# Designing an antibody Fv against a winged helix-turn-helix regulator

The target was a winged helix-turn-helix transcriptional regulator from unclassified Theionarchaea, possibly a single domain of it.

Target sequence: MKENQKDFLSVLGRSSTKKILEFLDSHDNVQLDNLTHFATSFTLKRLFQELMEFNLIKCHVQMDDEKKVWYELTEKGTKILHALRELERILRSSHTRVGE

Starting Fv, with each chain numbered sequentially: VH: QVQLQESGPGLVAPSQSLSITCTVSGFSRTSRTVNWVRQPPGKGLEWLGMIRKYGSTSYNSALKSRLSISKDNSKSQVFLKMNSLHTDDTARYYCAREIDPKFAYWGQGTTLTVSS VL: DIVLTQSPASLSASVGETVTITCRASGNIGKFLAWYQQKQGKSPQLLVYSASNLADGVPSRFSGSGSGTQYSLKINSLQPEDFGSYYCQHSLVPPFTFGGGTKLEIK

All structures and changes in binding described here were computed, not measured.

## Round 1

The variant combining heavy-chain Met50 to Arg, Glu98 to Asp and Ile99 to Ser was predicted to bind worse than the starting design, which remained the baseline.

In CDR-H2, Met50 had rested against target Ser26, whereas Arg50 formed a salt bridge and a hydrogen bond with target Asp25. In CDR-H3, Asp98 stayed at the fringe of the interface and Ser99 lost the backbone hydrogen bond to target Asn29. Heavy-chain Arg52 gained a salt bridge to target Asp28, but heavy-chain Thr33 lost its backbone hydrogen bond to that residue. The new charge pairs apparently did not repay the disruption.

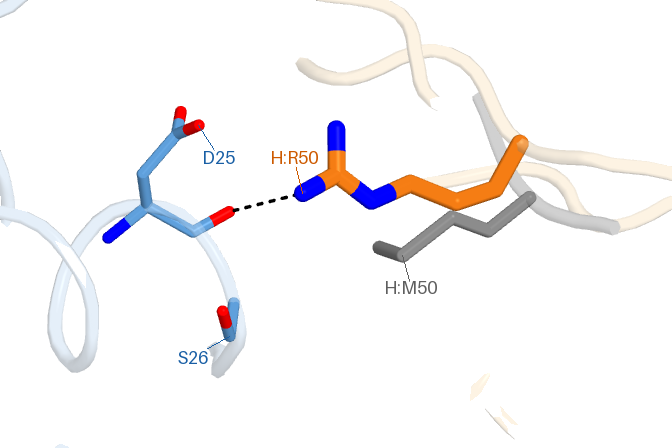
Heavy-chain Met50 to Arg beside target Asp25 and Ser26, with the old side chain gray, the new one orange and target residues blue. Each close-up shows one of several predicted models, with close polar atoms joined by dashes; the discussion ignores those that don't recur across predictions.

## Round 2

Heavy-chain Pro101 to Leu gave tighter predicted binding and became the new baseline.

This CDR-H3 proline had only grazed target Asn29 and Asn34. Leucine settled against target Phe23, His27 and Asn34. Its branched, nonpolar side chain reaches farther than the proline ring, and probably covered aromatic surface that had been underused.

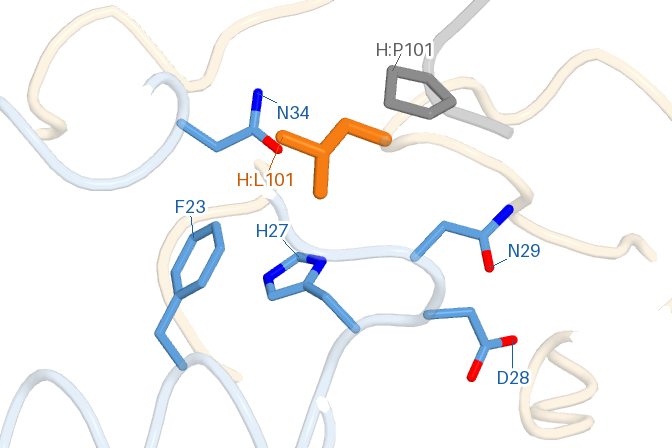
Heavy-chain Pro101 to Leu with target Phe23, His27 and Asn34.

## Round 3

Applied together, heavy-chain Thr30 to Trp, heavy-chain Thr33 to Glu and light-chain Asn28 to Thr were predicted to be detrimental, so the baseline stood.

In CDR-H1, Thr33 had nestled against target Asp28 and hydrogen-bonded to it through both side chain and backbone. Glu33 kept only the backbone bond and put a negative charge near an aspartate, a plausible source of the loss. Trp30 found no lasting partner, and light-chain position 28 stayed marginal to target His37.

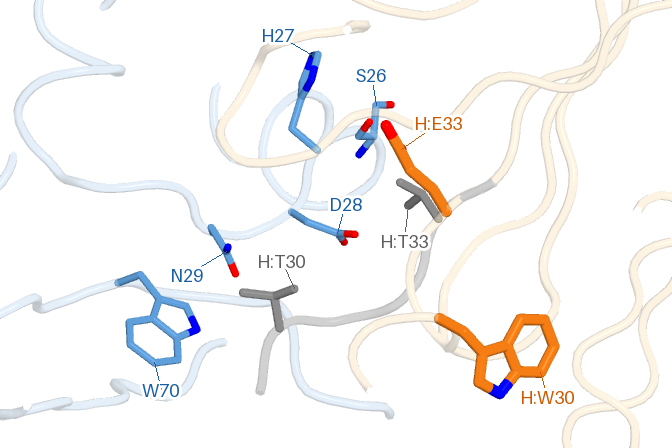
Heavy-chain Thr33 to Glu and Thr30 to Trp near target Asp28, Asn29 and Trp70.

## Round 4

The variant with light-chain Phe32 to Met and Phe96 to Ala was predicted to bind far worse and was discarded.

Phe32 in CDR-L1 had spanned target Phe23, His37 and Phe38, while methionine reached only Phe23. Phe96 in CDR-L3 had leaned on target His27, a contact alanine was too short to keep. Flat rings suit such aromatic partners, although the paired changes left each ring's share uncertain.

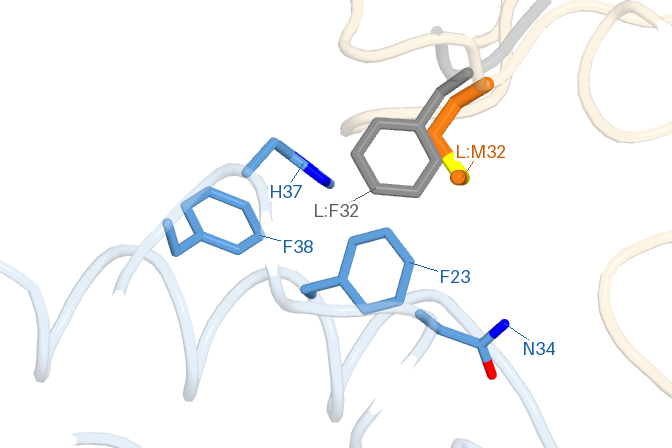
Light-chain Phe32 to Met facing target Phe23, His37 and Phe38.

## Round 5

Heavy-chain Glu98 to Tyr with Ile99 to His gave looser predicted binding than the baseline and was not kept.

Tyr98 reproduced the glutamate's hydrogen bond and packing with target His27. His99 added a hydrogen bond to target Asn29, which isoleucine had only brushed in this baseline. The contacts did not explain the decline.

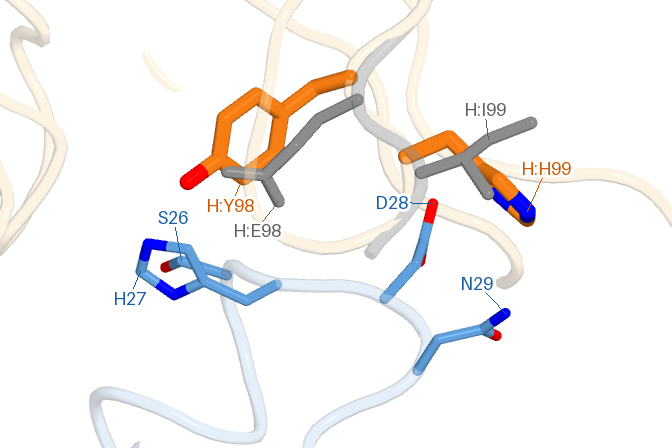
Heavy-chain Glu98 to Tyr and Ile99 to His near target His27 and Asn29.

## Round 6

On its own, light-chain Phe96 to Asp was predicted to be strongly detrimental, and phenylalanine stayed.

The contact with target His27 disappeared and nothing replaced it. Aspartate can pair with histidine, but here it did not. Since no other residue changed, the result suggested that this site needed the reach and nonpolar surface of the ring.

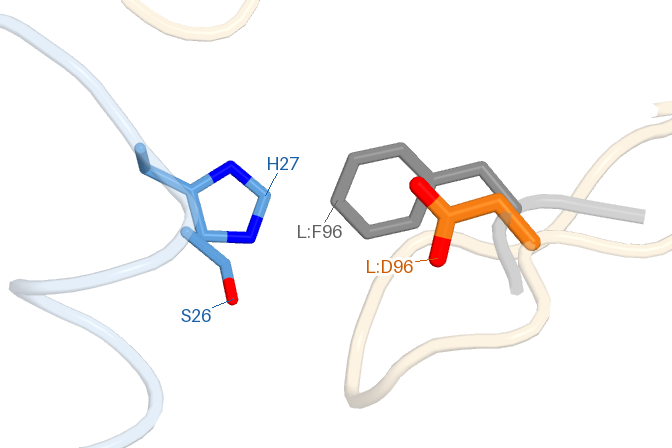
Light-chain Phe96 to Asp beside target Ser26 and His27.

## Round 7

The light-chain Phe96 to Pro variant was predicted to bind far worse and was set aside.

Proline also failed to engage target His27. Packing was lost elsewhere too, between heavy-chain Thr33 and target Asp28, heavy-chain Met50 and target Ser26, and light-chain Phe32 and target Phe38. A nonpolar side chain was evidently not enough, and the larger ring may also have supported neighboring loops.

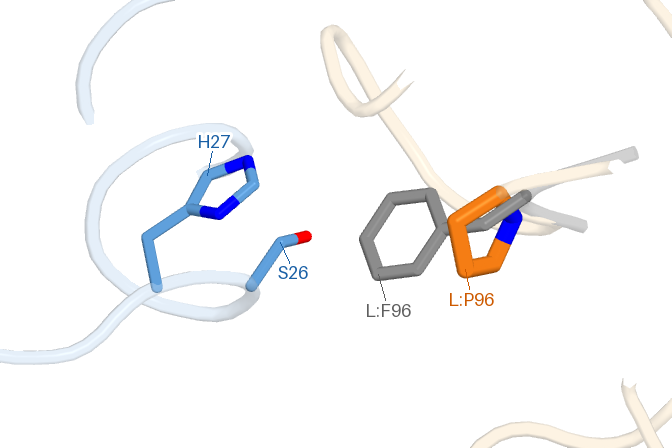
Light-chain Phe96 to Pro beside target Ser26 and His27.

## Round 8

Heavy-chain Leu101 to Tyr loosened predicted binding, so leucine was retained.

Tyrosine still met target Phe23, His27 and Asn34, and added a hydrogen bond to Asn34. However, heavy-chain Thr33 lost its side-chain hold on target Asp28, and heavy-chain Asp100 lost its salt bridge to target Lys68. The bulkier ring probably displaced its surroundings, costing more than the local gain was worth.

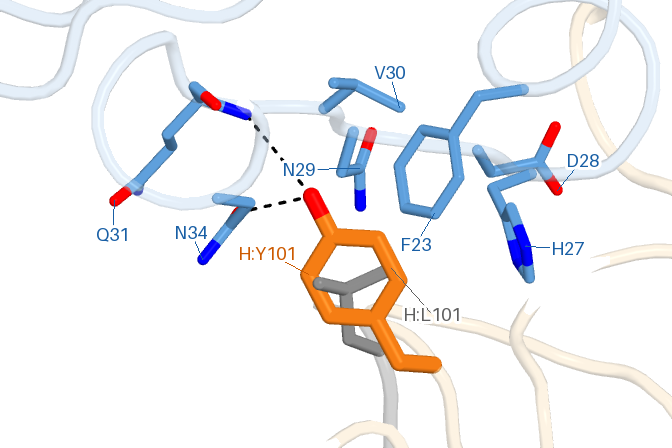
Heavy-chain Leu101 to Tyr among target Phe23, His27, Asp28 and Asn34.

## Round 9

In this binder, heavy-chain Ser56 to His was predicted to be neutral, and the baseline was unchanged.

The CDR-H2 serine had made only glancing contact with target Asp25. Histidine lay against Thr78 on a target helix. The position had room for a larger residue, but this contact seemed to add little.

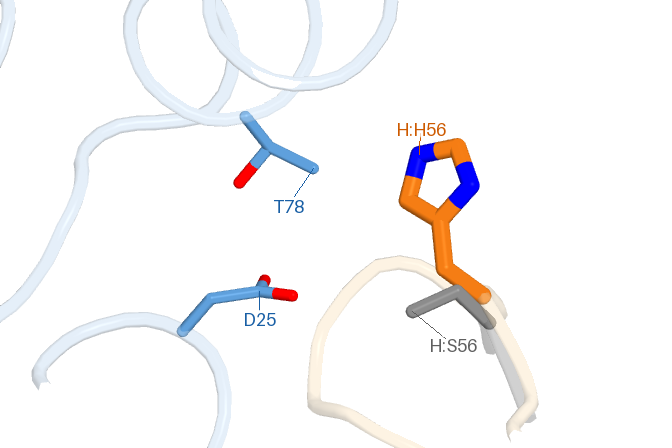
Heavy-chain Ser56 to His with target Asp25 and Thr78.

## Round 10

The variant pairing heavy-chain Arg52 to Asn with light-chain Gly30 to Pro was predicted to bind worse and was dropped.

Arg52 had held target Asp25 through a salt bridge, packing and a hydrogen bond, and had also bonded to target Ser26. Asparagine still hydrogen-bonded to Asp25 but gave up the rest. Pro30 gained contact with target His37, while light-chain Phe32 and Leu92 both left target Phe38. Either the lost charge pair or the disturbed aromatic patch could have been responsible.

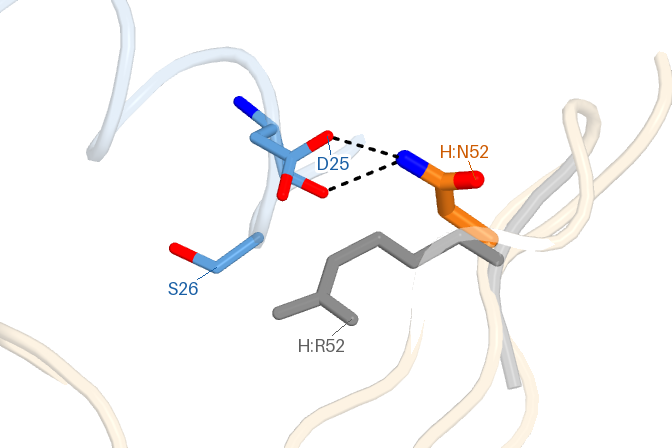
Heavy-chain Arg52 to Asn beside target Asp25 and Ser26.

## Round 11

Heavy-chain Asp100 to Glu with light-chain Leu92 to Ile gave tighter predicted binding, and both changes entered the baseline.

Glu100 preserved the salt bridge to target Lys68 and traded contacts with target Asn29 for a main-chain hydrogen bond with target Asp28. Heavy-chain Ile99 now rested on Asn29. In CDR-L3, Ile92 gave up leucine's packing with target Phe38 and its backbone bond to target His27. The longer glutamate may have let CDR-H3 sit more comfortably, but neither change was tested alone.

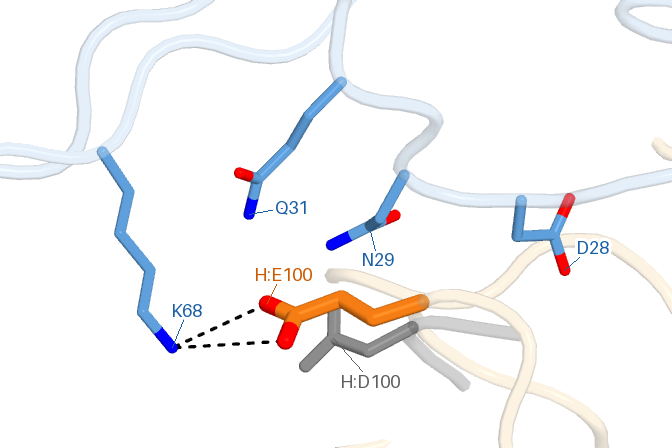
Heavy-chain Asp100 to Glu with target Asp28, Asn29 and Lys68.

## Round 12

Together, heavy-chain Ser31 to Gly, Ser56 to Arg and Glu100 to Phe were predicted to be beneficial, and all were carried forward.

Phe100 surrendered the salt bridge to target Lys68 but spread across target Asn29, Gln31, Lys68 and Trp70, with its backbone bonded to Asn29. Lysine's long hydrocarbon stem and tryptophan's ring can both be good neighbors for phenylalanine. Arg56 formed a salt bridge with target Asp25 and lay against target Arg85 despite their like charges. Position 31 stayed peripheral. Either new set of contacts could have driven the gain.

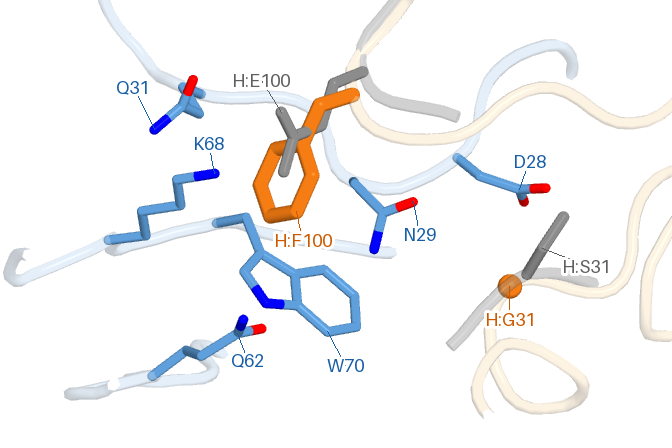
Heavy-chain Glu100 to Phe and Ser31 to Gly near target Asp28, Asn29, Gln31, Lys68 and Trp70.

## Round 13

The variant with heavy-chain Tyr54 to Asp and Leu101 to Lys was predicted to bind far worse and was rejected.

The complex could not be modelled reliably, so the new contacts were unknown. Tyr54 in CDR-H2 had covered target Thr74, Glu75 and Thr78, and Leu101 had sat against target Phe23, His27 and Asn34. An acid near Glu75 and a charge on a largely aromatic patch were both plausible liabilities.

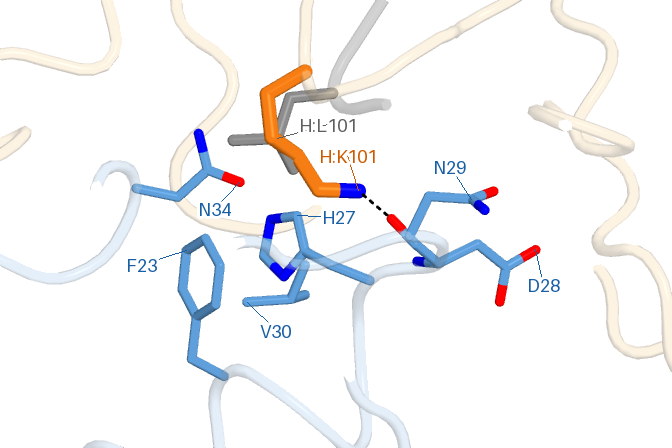
Heavy-chain Leu101 to Lys with target Phe23, His27 and Asn34.

## Round 14

Heavy-chain Arg97 to Tyr, Glu98 to Arg and Ile99 to Asp together loosened predicted binding, leaving the baseline in place.

Tyr97 gained contact with target Asp28, and Asp99 hydrogen-bonded to target Asn29. Arg98, however, lost the glutamate's bonds to target His27 and the Asp28 backbone, and formed no salt bridge with that nearby aspartate. Heavy-chain Phe100 also lost part of its hold. Reversing a charge that looked unfavorable did not help here, perhaps because the loop's fit mattered more.

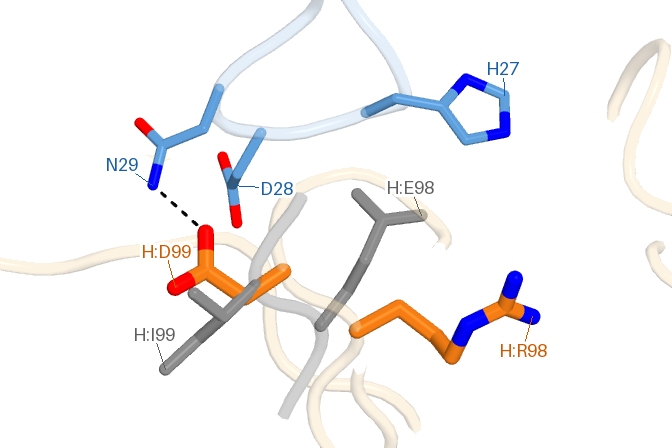
Heavy-chain Glu98 to Arg and Ile99 to Asp near target His27, Asp28 and Asn29.

## Round 15

As a pair, heavy-chain Glu98 to Tyr and Phe100 to Gln were predicted to be strongly detrimental and were not adopted.

Tyr98 still touched target His27 but lacked the glutamate's hydrogen bonds. Gln100 stayed on target Asn29 and made a main-chain bond with target Asp28, but left target Gln31, Lys68 and Trp70. The drop exceeded that of round 5, which also included Tyr98, hinting that the ring at position 100 mattered, though the baselines differed.

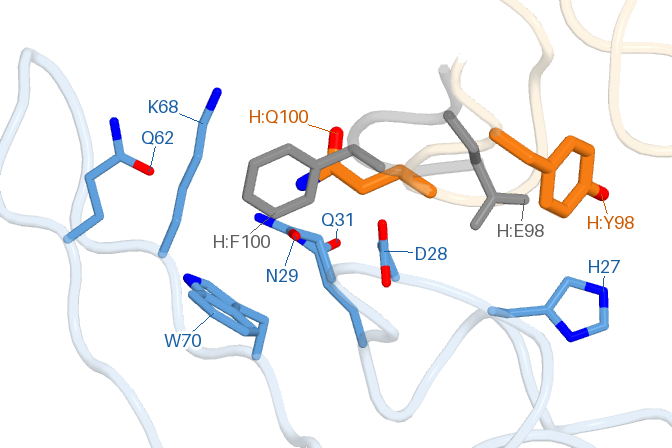
Heavy-chain Phe100 to Gln and Glu98 to Tyr with target His27, Asn29, Gln31, Lys68 and Trp70.

## Round 16

The variant combining heavy-chain Gly31 to Ser, Thr33 to Asp and Glu98 to Gly was predicted to bind far worse, so the baseline held.

No dependable binding arrangement emerged. The changes removed the Thr33 and Glu98 side chains, which had hydrogen-bonded to target Asp28 and His27. As in round 3, an acid at position 33 may have been repelled by Asp28, and glycine may have made CDR-H3 too flexible.

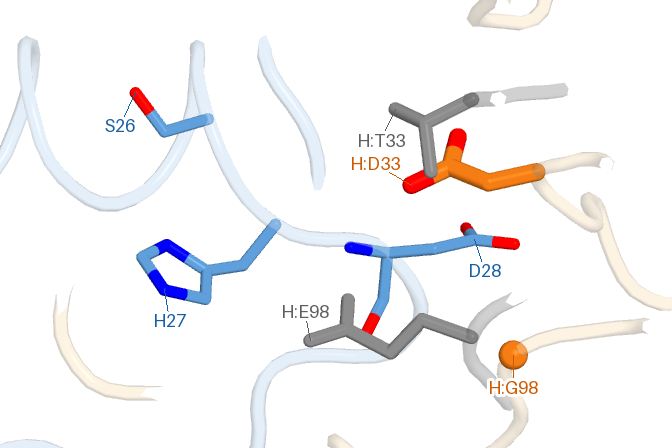
Heavy-chain Thr33 to Asp and Glu98 to Gly near target His27 and Asp28.

## Round 17

Heavy-chain Tyr54 to Leu left predicted binding about level with the baseline, and tyrosine was kept.

Leucine lost the packing with target Thr74 and Glu75 and the hydrogen bond to the Glu75 backbone, and only skimmed Thr78. Those contacts therefore seemed to contribute little. This made Lys101 a stronger suspect for round 13, without clearing the charged Asp54.

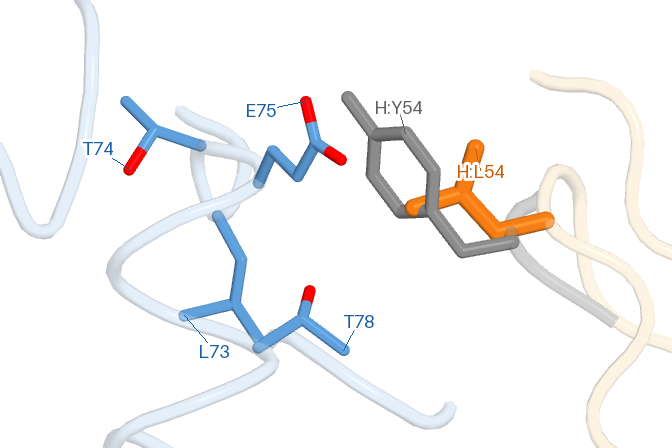
Heavy-chain Tyr54 to Leu beside target Thr74, Glu75 and Thr78.

## Round 18

In combination, heavy-chain Gly31 to Ser, heavy-chain Phe100 to Leu and light-chain Ile92 to Leu were predicted to be strongly detrimental and were discarded.

Ser31 gained a hydrogen bond to target Asp28, and Leu92 regained target Phe38. Leu100 kept its hold on target Asn29 but lost target Gln31, Lys68 and Trp70. Since the other changes added contacts, the missing ring was the likeliest cause, consistent with round 15.

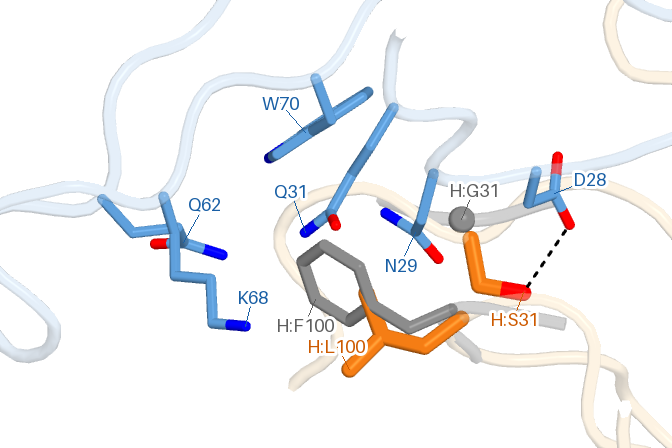
Heavy-chain Phe100 to Leu and Gly31 to Ser near target Asp28, Asn29, Gln31, Lys68 and Trp70.

## The final design

The best design was the baseline from round 12. It carried heavy-chain Ser31 to Gly, Ser56 to Arg, Asp100 to Phe (by way of Glu) and Pro101 to Leu, plus light-chain Leu92 to Ile. It was predicted to bind far better than the starting Fv, with a confidently modelled interface.

Final sequence: VH: QVQLQESGPGLVAPSQSLSITCTVSGFSRTGRTVNWVRQPPGKGLEWLGMIRKYGRTSYNSALKSRLSISKDNSKSQVFLKMNSLHTDDTARYYCAREIFLKFAYWGQGTTLTVSS VL: DIVLTQSPASLSASVGETVTITCRASGNIGKFLAWYQQKQGKSPQLLVYSASNLADGVPSRFSGSGSGTQYSLKINSLQPEDFGSYYCQHSIVPPFTFGGGTKLEIK

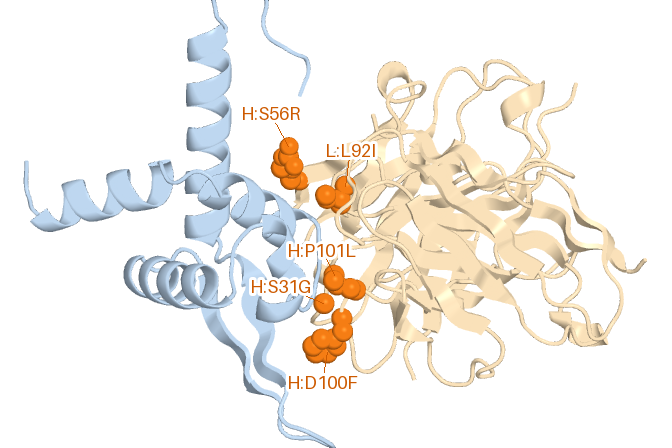
The whole final complex, with the target pale blue, the binder pale orange and side chains that differ from the start as orange spheres.

## What the predictions favored against this target

The interface centered on the target stretch from Phe23 to Asn29. Changes tested alone gave the clearest guidance: phenylalanine at light-chain 96 against target His27, and leucine at heavy-chain 101 against target Phe23, His27 and Asn34. Small replacements at 96 fared very poorly, and leucine at 101 outperformed both proline and the bulkier tyrosine.

Combined changes gave more tentative support for aromatic rings at heavy-chain 100, facing target Gln31, Lys68 and Trp70, and at light-chain 32, facing target Phe23, His37 and Phe38. They also favored heavy-chain Arg52 and Arg56 beside target Asp25, and the hydrogen bonding of heavy-chain Thr33 and Glu98 to target Asp28 and His27. Heavy-chain 54 tolerated leucine as well as tyrosine.

The predictions argued against acids at heavy-chain 33, charges at light-chain 96 and probably heavy-chain 101, and any new hydrogen bond or salt bridge gained by unsettling the contacts around target His27 and Asp28.